Client: The target is a site-specific integrase from Enterobacteriaceae: MAKADELTFADFLSINSRLRQVSDTWADLWVSIYYTQLSVGKLVALRFEDISESGSPLKKSGIIHLLAENPVRHIIQKRRSLYPEDEFIFQSHSNRVKSIAKPVTVVAFNQALRDIAKYVTDKSVSSNSARRVQNIIHKAA

The starting antibody Fv is: VH: EVQLVESGGGLIQPGGSLRLSCVVSGFTLSYGMMSWIRQAPGKGLEWVSVIRLWAPPQYADSVKGRFTISRDSSQNTLYLQMNSLRAEDTAVYYCARKYRTEEAWGQGTLVTVSS VL: DIQMTQSPSPLSASVGDRVTITCQASQDIRNRLNWYQQKPGKAPKLLIHDATNLQAGVPSRFSGSGSGTDFTFTISSLQPEDIATYYCQQKLRFPYTFGGGTKVEIK

Predicted structure:
Amino acid sequence: MAKADELTFADFLSINSRLRQVSDTWADLWVSIYYTQLSVGKLVALRFEDISESGSPLKKSGIIHLLAENPVRHIIQKRRSLYPEDEFIFQSHSNRVKSIAKPVTVVAFNQALRDIAKYVTDKSVSSNSARRVQNIIHKAA
Amino acid sequence: EVQLVESGGGLIQPGGSLRLSCVVSGFTLSYGMMSWIRQAPGKGLEWVSVIRLWAPPQYADSVKGRFTISRDSSQNTLYLQMNSLRAEDTAVYYCARKYRTEEAWGQGTLVTVSS
Amino acid sequence: DIQMTQSPSPLSASVGDRVTITCQASQDIRNRLNWYQQKPGKAPKLLIHDATNLQAGVPSRFSGSGSGTDFTFTISSLQPEDIATYYCQQKLRFPYTFGGGTKVEIK
């Protein structure tokens, strides 16, 4: 029961692939949880202006040095290039012409994960599952 | 409170160069979106340039290739290098910082380009 | 580039009048529009962001409405201190163009 929450890396990648077919934003969020080990709640609240390009903290908040030299920085750069109008790193692109900028919601993301993970694993999958991915290389320590 | 102070304006002949500075104070080390906006005497506001995190600088067509926006994050200072100045570049140059819903403007610095 | 057409310019009104300024974008900008007030010799001041949202400390007589291409800025009861030039600015995509401005004067 305690180990049932861990995903294989293959399952993690398969979920990423299926998410990307539906939403590149959800797929990028899924991978960003893996890279940063931050909660989905913290990630969806991030704006581009919250994170320095050098990885130094912008407001001495403590969150930023998890991103120094982190591969998530390539996701941030890619999304800035792909969506130059966005304010949030993981901004919702729902068809609401009159809406102000809003991030994707945790509720919608977890629902999408439940729907997609049925085709990948029998395990119960949520956003936290990206924080518990088995990594054979790290087990050597 | 955030304060912005521009400097470096003055009188210069056409074809000359100036470097404007904008010093930002009164906040923690948050960069935000930094912009230059200009206003010719008696005229309206014209967006000139922007620098923001994770993106290349952007310029108005009227200044592309002649002006370069940059910043020194260690000193909270925004710069505008203006080369090949023309009479139509005569204006008060404002810097502005946007962070979330907050926006602050400097007092402006006058650039006069005249023979 | 997105063009912003602002009217009227200029405008004269009496204290207490309802003042309406319009701004038209050359293409759909959703709600990505700011309104600024500029008093003579001063830097512009942001009054309204994202078409309708008043900045902190801005009097409630100021309001904004609209989305898409047509936007309206209203002063419900003009006060003497509202003598200024007002600008709209789109912020959907660079260059973040301004309207031509509306100078509001008291009769």
């Amino acid at each position: 029961m305690a180990k049932a929450d861990e995903l294989t890396f293959a399952d993690f990648l398969s979920i990423n692939s299926r998410l990307r077919q539906v939403s590149d934003t959800w797929a990028d969020l899924w991978v960003s949880i893996y890279y940063t080990q931050l909660s989905v709640g913290k990630l969806v609240a991030l704006r581009f202006e919250d994170i320095s390009e050098s990885g130094s903290p912008l407001k001495k908040s403590g969150i930023i040095h998890l991103l120094a030299e982190n591969p998530v920085r390539h996701i941030i750069q890619k999304r800035r290039s792909l969506y130059p109008e966005d304010e949030f790193i993981f901004q919702s692109h729902s068809n609401r012409v009159k809406s102000i900028a809003k991030p994707v919601t945790v509720v919608a993301f977890n629902q999408a994960l439940r729907d997609i993970a049925k085709y990948v694993t029998d395990k119960s999958v949520s956003s936290n599952s990206a924080r518990r991915v088995q990594n054979i290389i790290h087990k050597a320590a | 409170e955030v304060q912005l102070v521009e400097s470096g304006g003055g009188l210069i002949q056409p074809g000359g160069s100036l470097r404007l500075s904008c010093v930002v104070s009164g906040f923690t080390l948050s960069y935000g979106m930094m912009s230059w906006i200009r206003q010719a005497p008696g005229k309206g506001l014209e967006w000139v340039s922007v620098i923001r995190l994770w993106a290349p600088p952007q310029y108005a067509d009227s200044v592309k290739g002649r002006f370069t926006i940059s910043r020194d994050s260690s000193q909270n200072t925004l710069y505008l290098q203006m080369n090949s100045l023309r009479a139509e570049d005569t204006a008060v140059y404002y810097c502005a910082r946007k962070y979330r819903t907050e926006e602050a403007w400097g007092q402006g610095t006058l650039v006069t380009v005249s023979s | 580039d997105i063009q912003m057409t602002q009217s009227p310019s200029p405008l004269s009104a009496s204290v207490g009048d309802r003042v309406t300024i319009t701004c038209q974008a050359s293409q759909d900008i959703r709600n990505r529009l700011n309104w600024y007030q500029q008093k003579p010799g001063k830097a512009p001041k942001l009054l309204i962001h994202d078409a309708t949202n008043l900045q902190a400390g801005v009097p409630s007589r100021f309001s904004g409405s609209g989305s898409g291409t047509d936007f309206t800025f209203t002063i419900s009861s003009l006060q003497p201190e509202d003598i200024a030039t007002y600008y709209c600015q789109q912020k959907l995509r660079f260059p973040y163009t301004f309207g031509g401005g509306t100078k509001v004067e008291i009769k």

Consultant: All structures and binding effects here are computed estimates, untested by experiment.

Client: The first round puts aspartate in place of H:Gly32 and valine in place of H:Ala55. What happens?

Consultant: The predicted effect is strongly negative, with no reliable binding pose. H: and L: mark the heavy and light chains, each numbered sequentially, and unprefixed residues are the target's. H:Gly32 grazes Glu49, which might repel an aspartate, while H:Ala55 rests against Arg80, where valine may be too bulky. Either substitution could be responsible.

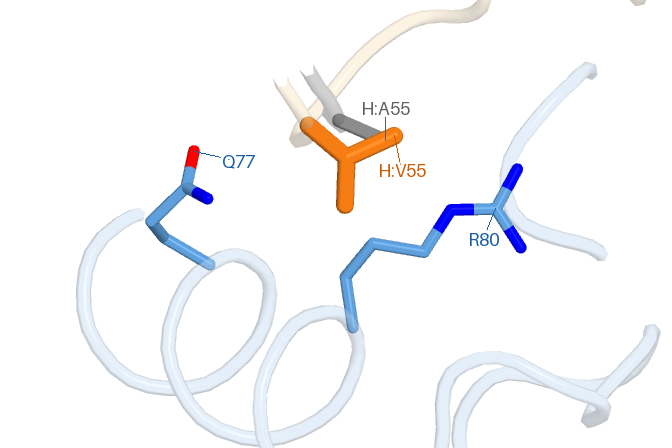
Valine in place of H:Ala55 near Gln77 and Arg80, with the old side chain gray, the new one orange and target residues blue. These views use one predicted model apiece and draw its polar contacts as dashes; a bond that most other predictions lack is treated as absent in the text.

Client: What about alanine in place of L:Arg93?

Consultant: That is predicted to be very harmful. This CDR-L3 arginine forms a salt bridge with Glu85, which alanine cannot replace. The model no longer settles on a pose, suggesting that the starting arrangement depends on that charge pair.

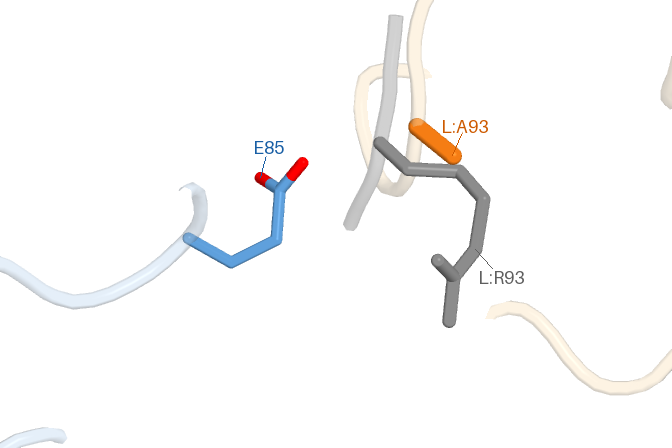
Alanine in place of L:Arg93, with Glu85.

Client: And phenylalanine in place of H:Leu29, with arginine in place of H:Tyr99?

Consultant: The variant is predicted to bind far more weakly, and its placement is uncertain. H:Leu29 only brushes Leu58, but H:Tyr99, in CDR-H3, packs against Glu49 and hydrogen-bonds to Asp50. Arginine looks suited to those acids, yet may fit differently from a flat ring. The two effects cannot be separated.

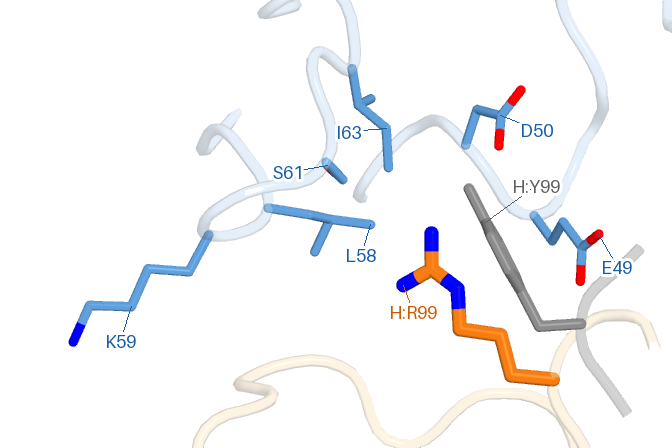
Arginine in place of H:Tyr99, with Glu49, Asp50, Leu58 and Lys59.

Client: How does histidine in place of H:Gly32 fare alongside isoleucine in place of L:Asp50?

Consultant: The predicted effect is sharply negative, and no convincing complex emerges. L:Asp50 has no steady target contact and H:Gly32 hardly meets Glu49, so lost contacts explain little. CDR-H1 may need glycine's small size or flexibility, though that is not tested alone.

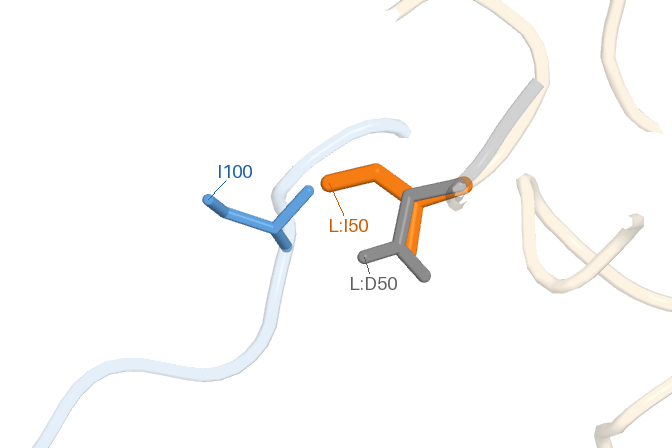
Isoleucine in place of L:Asp50, with Ile100.

Client: What does tyrosine in place of H:Trp54 do?

Consultant: It is predicted to be severely harmful, leaving no dependable pose. This CDR-H2 tryptophan nestles among Phe48, Ile51, Glu53, Arg73, Ile76, Gln77 and Arg80, and hydrogen-bonds to the backbone of Phe48 and Ile51. Tyrosine's smaller ring probably cannot fill that pocket while making the same bonds.

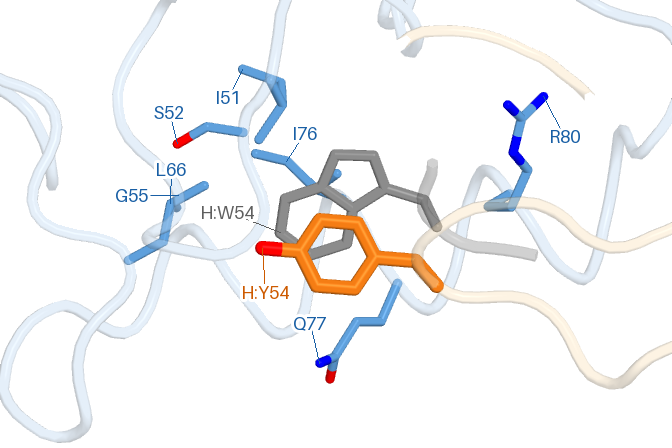
Tyrosine in place of H:Trp54, with Ile51, Ile76, Gln77 and Arg80.

Client: And lysine in place of H:Arg100?

Consultant: Much weaker binding is predicted, with the pose unresolved. H:Arg100, in CDR-H3, forms a salt bridge with Asp50 and lies against Arg47, despite the like charges of Arg47 and nearby Lys59. Lysine keeps the charge, so arginine's flat, multiply hydrogen-bonding tip may be what matters.

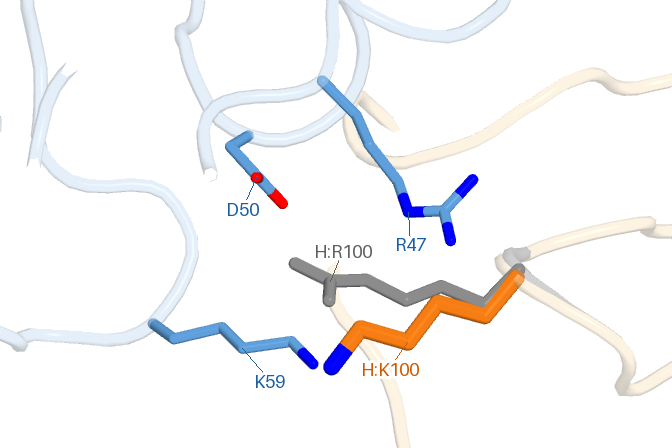
Lysine in place of H:Arg100, with Arg47, Asp50 and Lys59.

Client: What follows from threonine in place of H:Tyr99?

Consultant: A large negative effect is predicted, and the antibody finds no clear position. Threonine retains a hydroxyl but is probably too short to cover Glu49 and reach Asp50. Like the arginine variant, it gives up the aromatic ring.

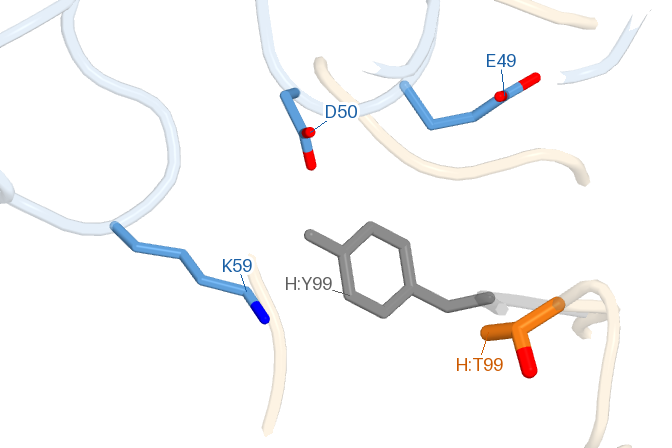
Threonine in place of H:Tyr99, with Glu49, Asp50 and Lys59.

Client: Suppose we put tyrosine in place of H:Leu29 and proline in place of H:Arg100?

Consultant: The pair is predicted to be very harmful, with no trustworthy pose. Proline gives up the Asp50 salt bridge and constrains the loop backbone. Tyrosine adds bulk where leucine scarcely reaches Leu58, and may contribute too.

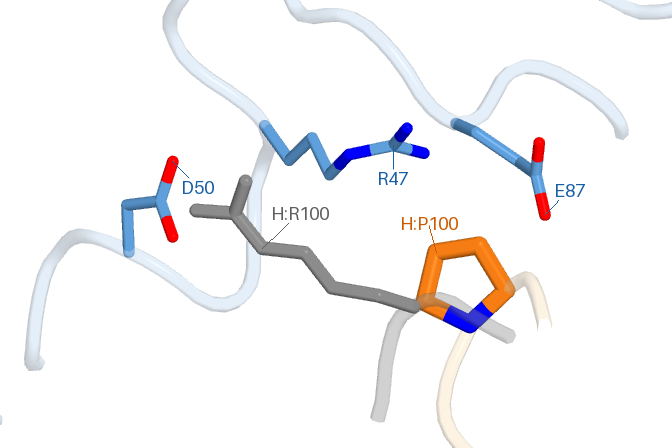
Proline in place of H:Arg100, with Arg47, Asp50 and Glu87.

Client: What about leucine in place of H:Ser30 and histidine in place of H:Gly32?

Consultant: This variant is predicted to bind much more weakly and cannot be placed with confidence. Both original residues skim Glu49, and the serine also skims Leu58. Larger side chains may crowd this edge, though every substitution at H:Gly32 so far has had a companion.

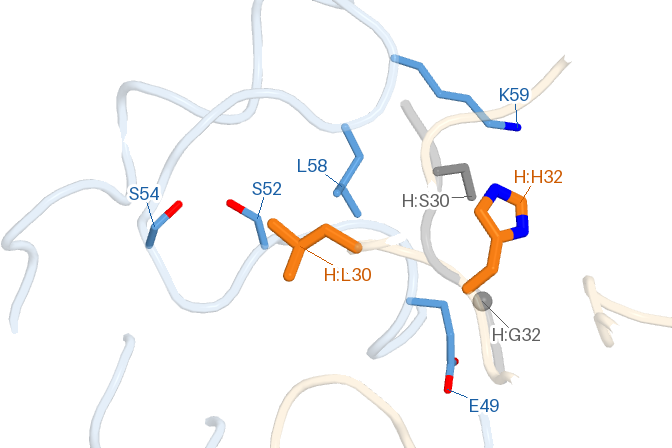
Leucine in place of H:Ser30 and histidine in place of H:Gly32, with Glu49 and Leu58.

Client: And methionine in place of H:Leu53, with leucine in place of H:Arg100?

Consultant: The predicted effect is heavily negative, with no settled complex. H:Leu53 packs against Glu49 and Glu53, and its backbone hydrogen-bonds to Arg80. Methionine's part is unclear, because losing H:Arg100 and its Asp50 salt bridge could be enough.

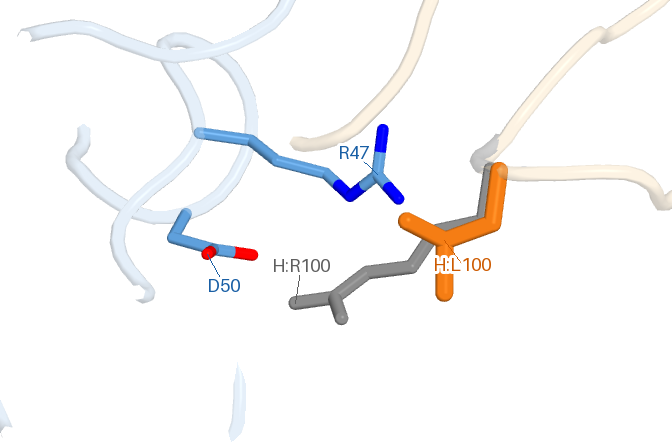
Leucine in place of H:Arg100, with Arg47 and Asp50.

Client: How about leucine in place of L:Arg32?

Consultant: This is predicted to be helpful, and it becomes the working design. The CDR-L1 arginine's salt bridge with Glu87 disappears, and leucine makes no steady target contact, but the pose shifts. H:Lys98 gains a salt bridge with Glu85, H:Tyr99 hydrogen-bonds to Glu49, and H:Tyr31 packs against it. H:Arg100 now pairs with Glu87.

In exchange, L:Leu92 and L:Arg93 lose their contacts with Glu85, and H:Arg52 loses a hydrogen bond to the Pro84 backbone. Removing one salt bridge seems to let the heavy chain engage the acids better.

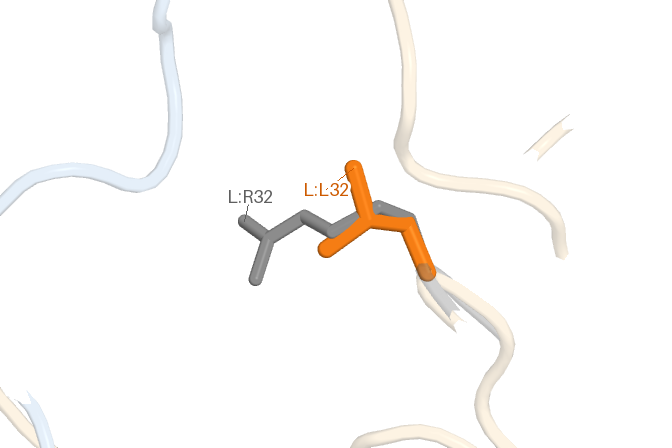
Leucine in place of L:Arg32, with no target residue close enough to draw.

Client: From there, what about tyrosine in place of both L:Asp50 and L:Lys91?

Consultant: Binding is predicted to be far weaker than for the working design. L:Asp50 only grazes the target's Lys98, whereas L:Tyr50 packs against Ile100 and hydrogen-bonds to the backbone of Ser99 and Ile100. However, L:Tyr91 loses the lysine's salt bridge with Glu85 and gains nothing steady.

The pose moves again, restoring the H:Arg52 bond to Pro84 and the H:Arg100 bridge to Asp50, but undoing the gains of H:Tyr31, H:Lys98 and H:Tyr99. Losing both lysine bridges to Glu85 plausibly outweighs the additions, though neither substitution is isolated.

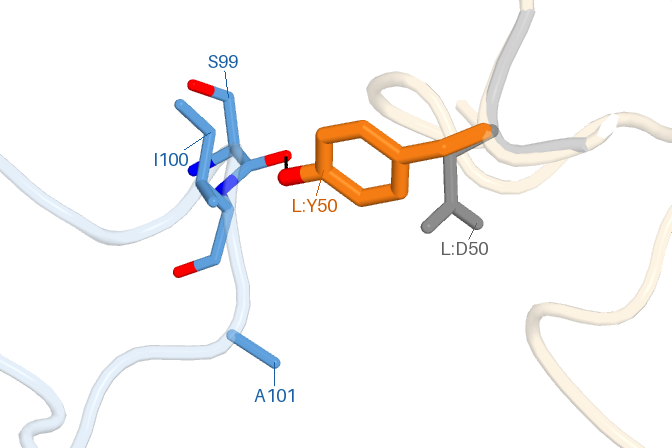
Tyrosine in place of L:Asp50, with Ser99, Ile100 and Ala101.

Client: And tyrosine in place of H:Met33?

Consultant: The predicted effect is strongly negative. This CDR-H1 methionine lightly touches Pro84 and Glu85. Tyrosine packs against Glu85 and hydrogen-bonds to it, while H:Leu53 loses its packing on Glu53. Those contacts hardly explain so large a drop, although the ring might disturb the lysines around Glu85.

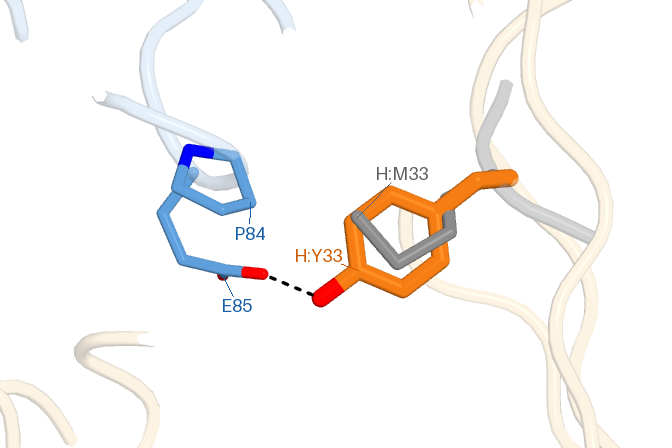
Tyrosine in place of H:Met33, with Pro84 and Glu85.

Client: What happens with serine in place of H:Arg100?

Consultant: It is predicted to be very harmful, leaving the pose in doubt. In the working design, the arginine lies against Arg47 and forms its salt bridge with Glu87. Serine has neither the reach nor the charge, and the position seems to need arginine in both arrangements.

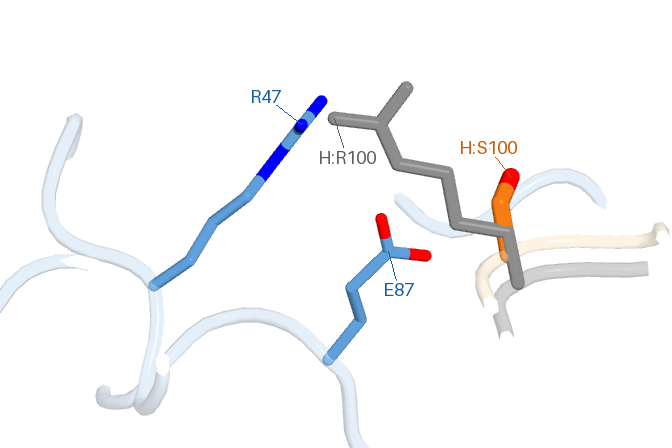
Serine in place of H:Arg100, with Arg47 and Glu87.

Client: How about glutamine in place of H:Arg52 and asparagine in place of H:Leu53?

Consultant: This variant is predicted to bind more tightly, and both substitutions join L:Leu32 in the working design. H:Arg52 holds a positive charge against Arg80. Neutral glutamine keeps that packing, probably without the repulsion, and adds packing and a backbone hydrogen bond at Pro84, which H:Met33 now also packs against. H:Asn53 retains contact with Glu53 but gives up Glu49 and the hydrogen bond to Arg80. The credit belongs to the pair.

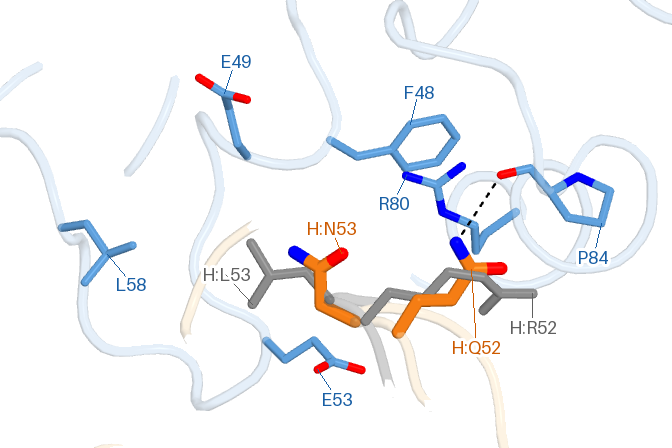
Glutamine in place of H:Arg52 and asparagine in place of H:Leu53, with Glu49, Glu53, Arg80 and Pro84.

Client: And phenylalanine in place of H:Tyr31?

Consultant: That is predicted to be harmless but no real gain, so tyrosine stays. The CDR-H1 tyrosine packs against Glu49, while phenylalanine has no steady contact, suggesting that this interaction contributes little.

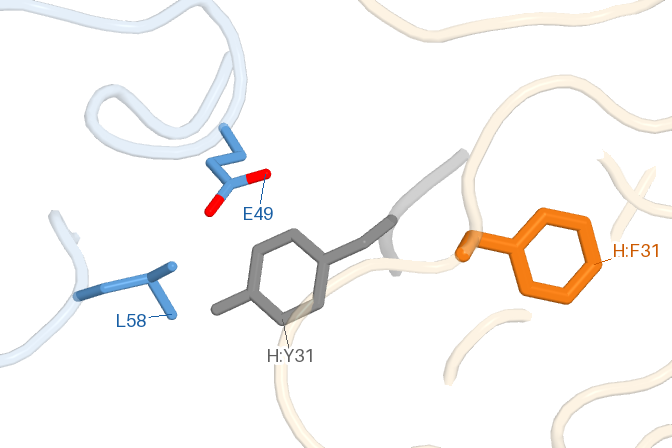
Phenylalanine in place of H:Tyr31, with Glu49 and Leu58.

Client: Which design comes out best overall?

Consultant: The one carrying L:Leu32, H:Gln52 and H:Asn53. It is predicted to bind far more tightly than the start, with moderate confidence in the modelled interface.

Its sequence is: VH: EVQLVESGGGLIQPGGSLRLSCVVSGFTLSYGMMSWIRQAPGKGLEWVSVIQNWAPPQYADSVKGRFTISRDSSQNTLYLQMNSLRAEDTAVYYCARKYRTEEAWGQGTLVTVSS VL: DIQMTQSPSPLSASVGDRVTITCQASQDIRNLLNWYQQKPGKAPKLLIHDATNLQAGVPSRFSGSGSGTDFTFTISSLQPEDIATYYCQQKLRFPYTFGGGTKVEIK

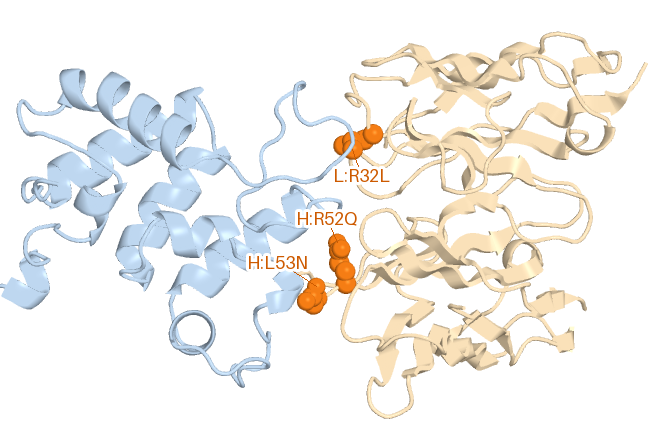
The final complex, with the target pale blue, the binder pale orange and the changed side chains as orange spheres.

Client: What does this target want from a binder?

Consultant: The predictions favor tryptophan at H:54, filling the pocket between Phe48, Ile51 and the helix running from Arg73 to Arg80. Beside it, they favor neutral, polar H:Gln52 and H:Asn53 as a pair, against Arg80, Pro84 and Glu53.

The target's acids call for particular partners: H:Tyr99 on Glu49, H:Arg100 bridging Glu49 and Glu87, and H:Lys98, L:Lys91 and L:Tyr96 around Glu85. Leucine is favored over arginine at L:32, apparently through the pose it permits, and H:31 accepts tyrosine or phenylalanine.

The predictions argue against replacing H:Trp54, H:Tyr99 or H:Arg100, even with similar chemistry, and against tyrosine at H:33. More tentatively, they discourage enlarging H:Gly32, removing the charge of L:Lys91, or putting a positive charge beside Arg80.